# Mutations in a minibinder against a bacterial helix-turn-helix regulator

The target was a bacterial transcriptional regulator of the helix-turn-helix class.

Target sequence: MIIDGKEYEYEIGGETYYCALDVTMSFIGGKWKTIVLWYLRKGNKRFGELKKLIPPITEKMLSLQLKELERDNIVKRTIYPEVPPRVEYELTEEGKTLLPLLEEIAAWGRRKGSLEGVVREVKR

Its binding site was a largely helical, hydrophobic surface bordered by charged residues and by strands near the N-terminus. The starting design, an 82-residue minibinder, lay across it with two helices.

Starting sequence: GDAADAAEDAAFRREAARLLQRIFRRWLRRVRREYRAEGKTGPADQRSLARPARVALQILSNLFAGMLEFHRRRRRRRRRRS

The two are predicted to dock like this:
Amino acid sequence: MIIDGKEYEYEIGGETYYCALDVTMSFIGGKWKTIVLWYLRKGNKRFGELKKLIPPITEKMLSLQLKELERDNIVKRTIYPEVPPRVEYELTEEGKTLLPLLEEIAAWGRRKGSLEGVVREVKR
Amino acid sequence: GDAADAAEDAAFRREAARLLQRIFRRWLRRVRREYRAEGKTGPADQRSLARPARVALQILSNLFAGMLEFHRRRRRRRRRRS
């Protein structure tokens, strides 16, 4: 739903962004990105470690989310040249800027959850 | 009825959107302040803000959907008690 239209639009670096219920497909992607970023806040992780931490996500969806985060320079994928190679993911410096947002959402959720008994699926 | 529920949902959507916009604006101001403190003021630095902002908006869209579902569940519970 668009309230006054302009309250949901942001122009950043020449690009327009929307935060609205009408973007149903990115809703799913936003959920998984939040969870992935939350688990990377404490250090690097392998793909399999992330999969174990997020049991409902499919390998295809986790791979997609990590590729999108890497494309956006939010997550860095590092290949260590061992035999066999070891691949790990970690937050970039740009990615770390999102952590205060996640903490604010968690704090808001704790206040509302205390009143209504619900904590959204931000972490497991 | 149905018309009253739609009006209540619309009002809730407006309030939730205003809250999430305030959260997003606060976060964006923080990131811009940090960039300025690091001397990142050029056009390329401004373009790089679009990436974390895109992800932030995706995160907030997911939260918005959850808030709306929670609101609707509360309304159903109230009506079972009446």

Target L98, L101, L102, I105 and W108 formed a nonpolar stretch flanked by D72, E94 and E104, while the target's strands presented Y10, I12 and Y17. All structures and binding outcomes described here were computed, and none was measured in an experiment. Each step mutated the best design so far and was compared with it.

## Step 1: R30Y, Q46H, R51E and G66S

Binder R30 rested on target P100, Q46 grazed target G13, and R51 lay against target D72 and N73; G66 had no stable contact. Mutating all four ranked far worse, and the starting design was retained.

Y30 met target T97 and P100, H46 was free, and S66 brushed target F27 and I28. The pose shifted, and E51 kept only target D72. Placing two carboxylates together was a plausible cost, although no mutation was tested separately.

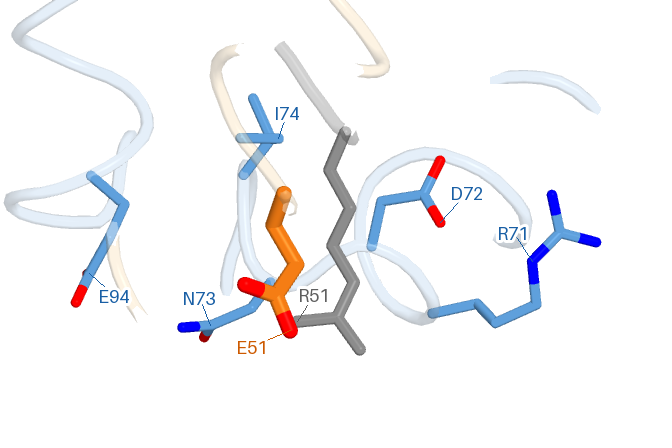
R51E near target R71, D72 and N73, with the old side chain in gray, the new one in orange and target residues in blue. In every panel, a dashed line is a polar contact in that particular model; the description keeps to bonds found in a majority of the models.

## Step 2: R13Y and I59N

In the binder's first helix, R13 lightly touched target L21; in the second, I59 pressed against target L102. The pair of mutations was predicted to diminish binding greatly and was discarded.

No reliable bound arrangement emerged, so new contacts could not be assigned. A polar amide facing leucine would be costly to bury, which made I59N the likelier cause without excluding R13Y.

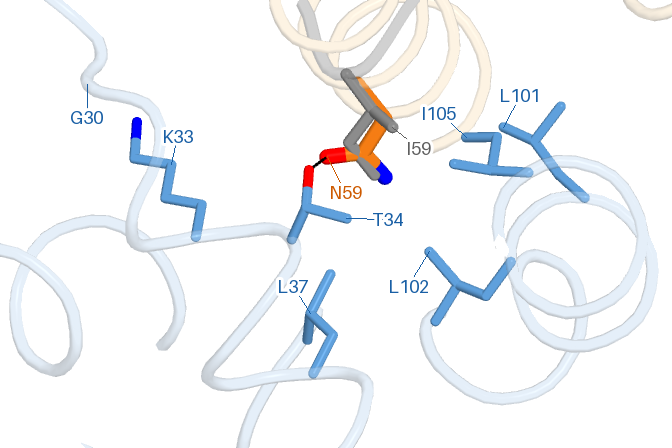
I59N with target T34, L37, L101, L102 and I105.

## Step 3: Q58R

Binder Q58, in the second helix, formed a hydrogen bond with target K33. Arginine here was computed to be unfavorable, and glutamine stayed.

R58 put a positive charge beside that lysine, probably exchanging a hydrogen bond for repulsion. The binder also moved, separating P52 from target I74 and I59 from target L102.

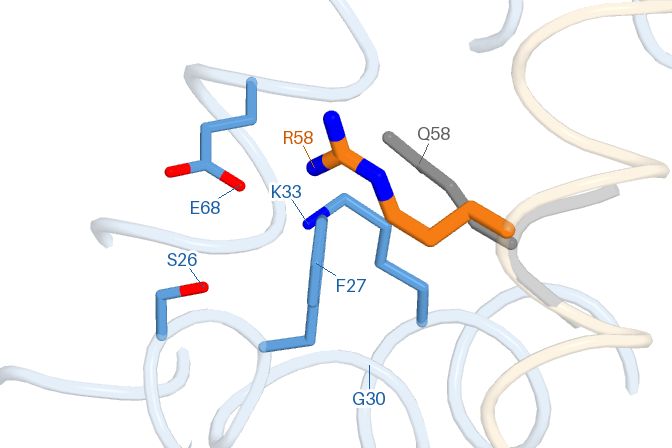
Q58R with target F27, G30 and K33.

## Step 4: A65R

A65, further along the binder's second helix, made only glancing contact with target F27. With arginine there, the design ranked about the same, and the mutation was not adopted.

Despite a shift in pose, R65 also just grazed target F27. The longer, charged side chain apparently found no useful partner.

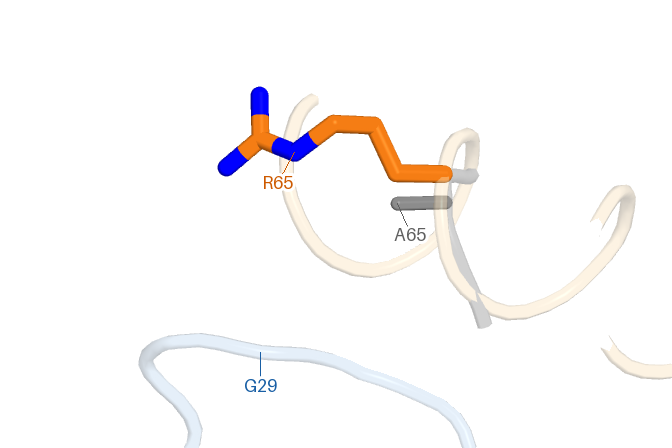
A65R near target G29, with the old binder overlaid on the new pose.

## Step 5: L63A

Binder L63 sat against target I105 in the nonpolar stretch. Shortening it to alanine was predicted to boost binding, and L63A was carried forward.

A63 still touched target I105, but the binder settled differently. Its I23 and I59 gained target L101 and F70 gained target W108, while P52 loosened from target I74 and L98. Leucine may have propped the surfaces apart, so that removing bulk let other hydrophobic side chains engage.

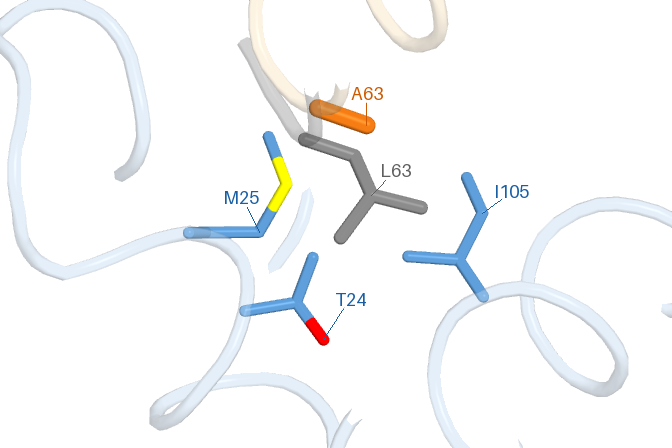
L63A with target T24, M25 and I105, the old binder overlaid on the new pose.

## Step 6: L19F and I23L

On the binder's first helix, L19 contacted target W108, and I23 contacted target L101 and E104. The double mutation was computed to be neutral and was set aside.

F19 and L23 kept the same partners, while the pose shifted and binder I59 lost target L101. Exchanging one hydrophobic side chain for another seemed to add little, even with an aromatic ring beside the tryptophan.

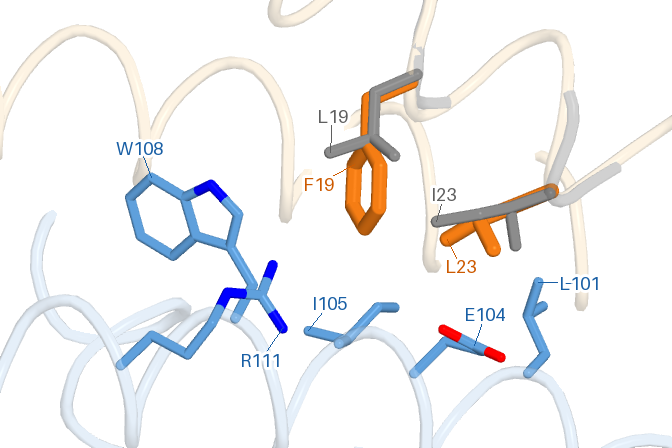
L19F and I23L with target L101, E104 and W108.

## Step 7: P52V and A65R

Binder P52, early in the second helix, only skimmed target I74, E94, T97 and L98, and A65 now had no persistent contact. The mutant ranked better and became the best design so far.

V52 sat firmly against target E94 and L98, whereas R65 merely brushed target I28. Valine probably filled the space better and restored a backbone amide hydrogen to the helix. The neutral result for A65R in step 4 pointed toward P52V, though that comparison preceded L63A.

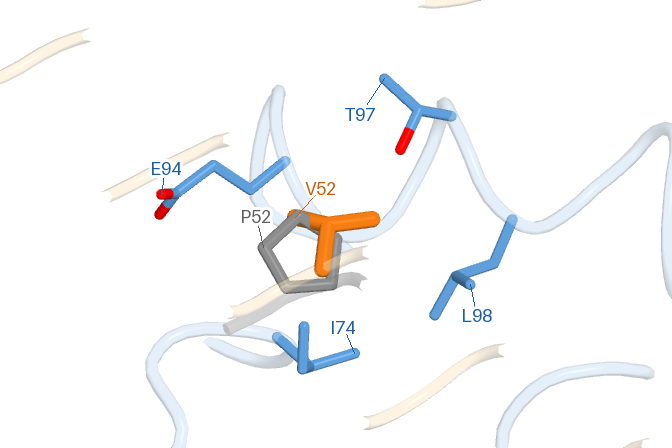
P52V with target I74, E94, T97 and L98.

## Step 8: I23L

In the updated binder, I23 leaned on target E104. Changing it alone to leucine left predicted binding essentially unchanged, so isoleucine remained.

L23 preserved that contact, while binder I59 lost target L101. The two isomers appeared to serve about equally well here.

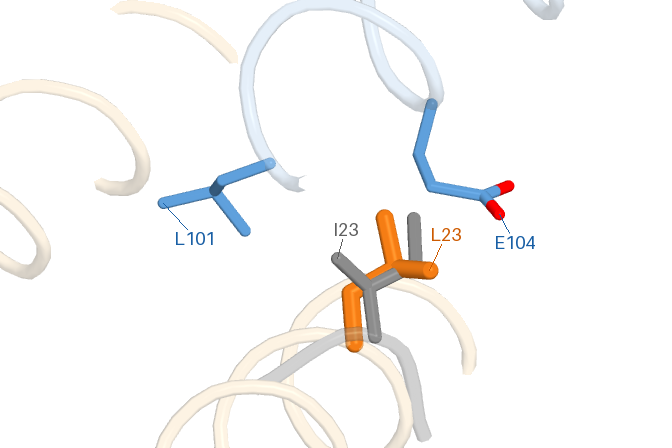
I23L with target L101 and E104.

## Step 9: R74E

Late in the binder's second helix, R74 formed a salt bridge with target E116 but also lay near the positive target K112. Reversing its charge made no appreciable difference to the ranking, and the mutation was not kept.

E74 stayed against target E116, now as a like charge, and binder R77 gained target I12 and G13. Those contacts may have offset the loss, or the bridge may have been worth little among mixed charges.

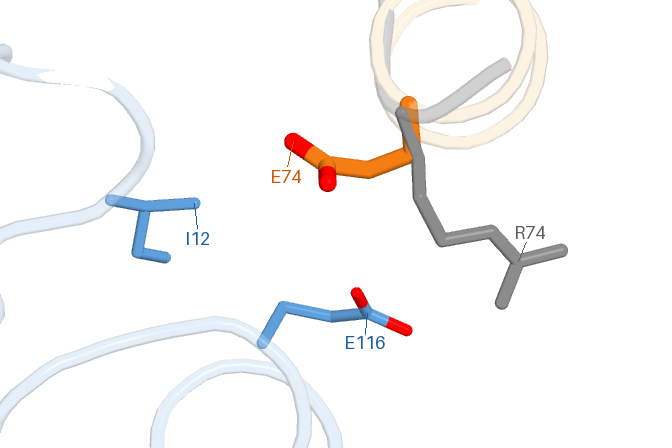
R74E with target I12 and E116.

## Step 10: Y35N

Binder Y35, toward the end of the first helix, had a marginal contact with target E94. Asparagine was computed to be neither favorable nor unfavorable, and tyrosine was retained.

N35 made no lasting contact. Elsewhere, binder R65 gained target I28 and I59 lost target T34. The aromatic ring seemed to contribute little.

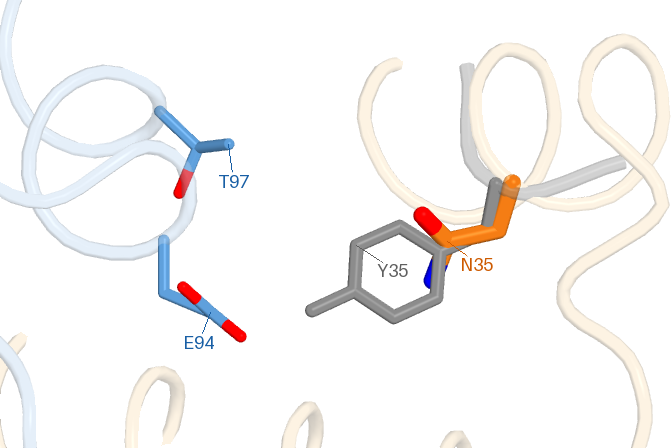
Y35N with target E94 and T97.

## Step 11: R22E, I23L, E38K and S61G

Of these four binder residues, only I23 consistently touched the target, at E104. Together the mutations were predicted to boost binding, and all four were carried forward.

L23 contacted target L101 and E104, G61 grazed target L21 and M25, and E22 and K38 remained free. Binder Q21 also gained target Y8, and Q58 gained target F27. Since I23L alone had been neutral, the gain probably required at least one other mutation. Glycine may have allowed a closer approach, or the altered charges may have acted at a distance.

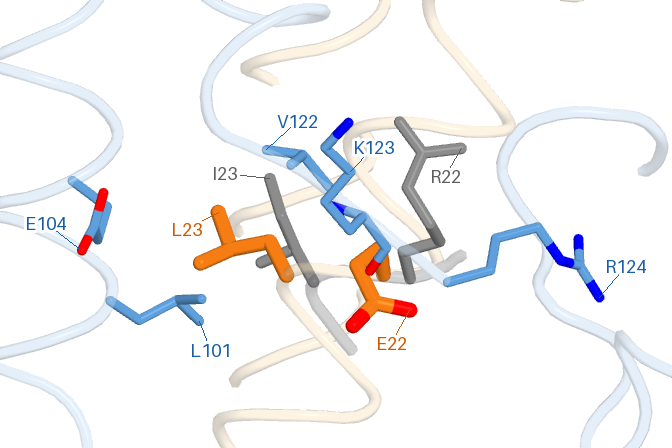
I23L and R22E with target L101, E104, K123 and R124, the old binder overlaid on the new pose.

## Step 12: Y35I and R51P

Binder Y35 still brushed target E94, and R51 lay against target D72. This combination ranked worse and was dropped.

I35 had no stable partner, while P51 kept target D72. As the pose shifted, binder V31 gained target T97, but Q21 left target Y8, and F24 and R25 left target Y10. Because position 35 had tolerated asparagine, suspicion fell on proline, which can distort a helix. Like glutamate in step 1, it also removed a positive charge beside the target's aspartate.

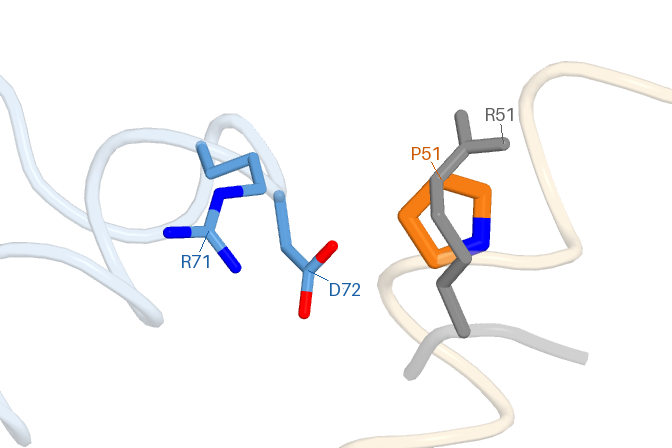
R51P with target R71 and D72.

## Step 13: F12M, E15Y, V31Y and A50S

Binder F12 and E15 had no regular target partners, V31 lightly touched target T97, and A50 rested on target I12. The four mutations were computed to be unfavorable, and none was kept.

M12 grazed target W108, Y15 lay against it and formed a hydrogen bond, and Y31 bonded to target E94 while contacting T97. However, the binder shifted: S50 and L28 lost target I12, Q21 lost target Y8, and Q58 lost target F27. The new hydrogen bonds apparently did not repay the lost packing, though no single mutation could be blamed.

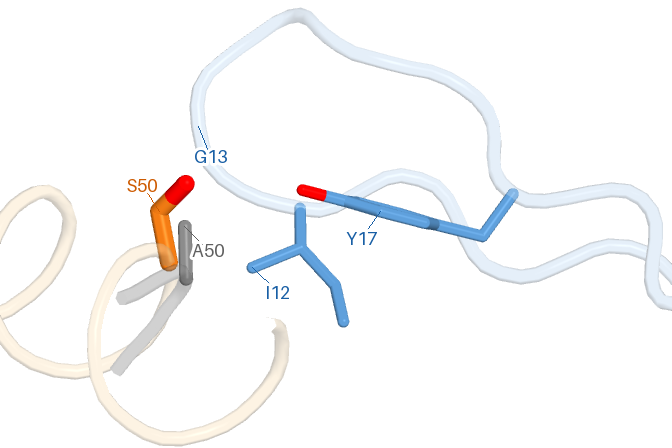
A50S with target I12, G13 and Y17.

## Step 14: V31T and V52L

Binder V31 skimmed target T97, while V52 nestled among target I74, E94 and L98. Replacing both valines was predicted to diminish binding, so both stayed.

T31 made fuller contact with target T97; L52 kept target E94 and L98 but lost I74. Leucine may have fitted less well than the compact valine, although a cost from the more polar threonine remained possible.

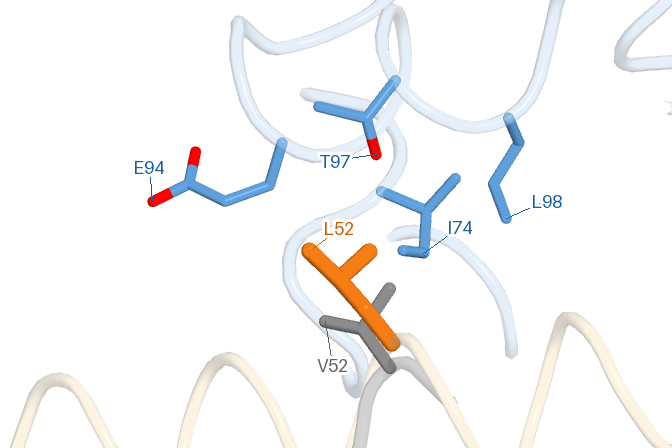
V52L with target I74, E94 and L98, the old binder overlaid on the new pose.

## Step 15: E22Q

Binder E22, in the first helix, had no sustained contact with the target. Its uncharged counterpart ranked about the same and was not adopted.

Q22 was likewise free. Binder A50 gained target Y17, while R25 lost target Y10 and A53 lost target I12. A negative charge at position 22 therefore seemed unnecessary.

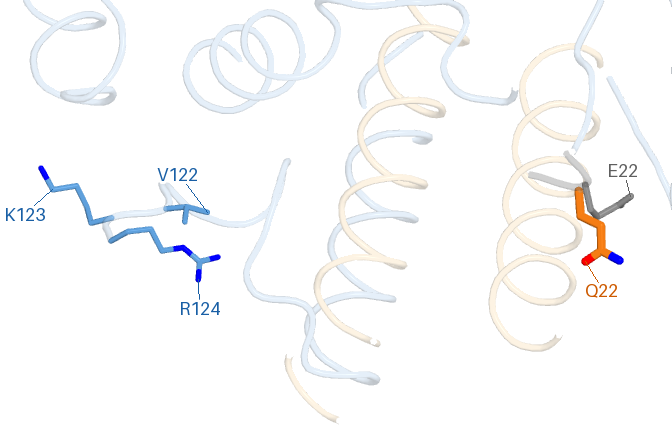
E22Q with target V122, K123 and R124.

## Step 16: L20F

From the first helix, binder L20 contacted target L21. Phenylalanine ranked worse, and leucine was retained.

F20 had no stable contact. Binder L60 gained target I105, but A53 lost target I12 and F70 lost target K112. The rigid ring probably could not occupy the space that suited leucine.

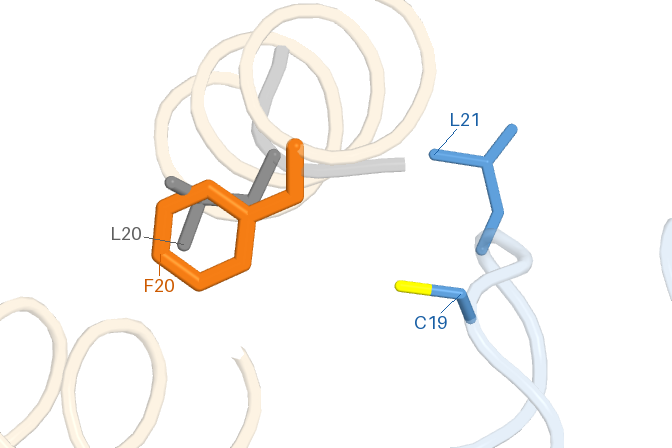
L20F with target C19 and L21.

## Step 17: V52F

Binder V52 contacted target I74, E94 and L98. Phenylalanine at this position was computed to be strongly unfavorable and was rejected.

F52 kept target I74 and E94 but lost L98. The pose moved, taking binder Q21 off target Y8 and N62 off target G30 and K31. Together with the leucine result, this suggested a space too small for larger side chains, where excess bulk disturbed distant contacts.

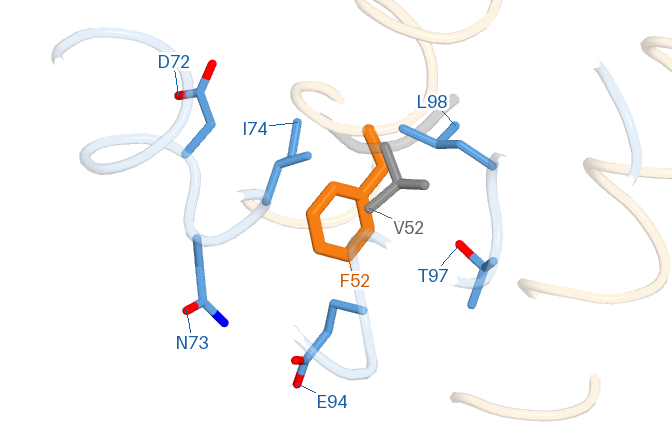
V52F with target I74, E94, T97 and L98.

## The final design

The best design overall came from step 11 and ranked far better than the start. It carried R22E, I23L, E38K, P52V, S61G, L63A and A65R.

Final sequence: GDAADAAEDAAFRREAARLLQELFRRWLRRVRREYRAKGKTGPADQRSLARVARVALQILGNAFRGMLEFHRRRRRRRRRRS

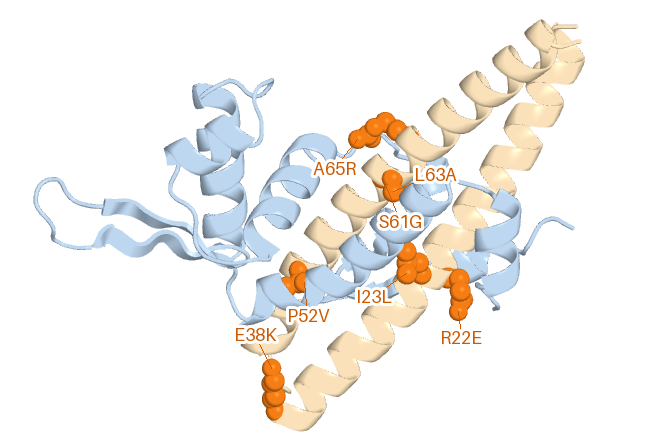
The final complex, with the target in pale blue, the binder in pale orange and side chains that differ from the start as orange spheres.

## What the target wants from a binder

The predictions favored a closely fitted hydrophobic center. In the confidently modelled final interface, binder L23, W27, V55, I59 and L60 together covered target L98, L101 and L102, while M67 and F70 met target W108. Binder L20 and F64 contacted target L21. Along the strands, binder F24 lay on target Y10, L57 on target Y17, and L28, L49, A50 and A53 around target I12.

Polar contacts bordered this center. Binder Q58 formed a hydrogen bond with target K33, and R26, K40 and R54 made salt bridges with target E104, E94 and D72, respectively. Many of these central and bordering positions were never mutated, so their importance was inferred from structure alone.

Among the binder positions varied, the predictions most clearly favored alanine at 63, valine at 52, leucine at 20 and glutamine at 58. Combined mutations gave weaker support for isoleucine at 59, arginine at 51 and alanine at 50, while positions 22, 23, 35, 65 and 74 each tolerated a substitution. The predictions argued against aromatic bulk at 20 or 52 and a positive charge at 58, and more tentatively against a polar residue at 59 or an acid or proline at 51.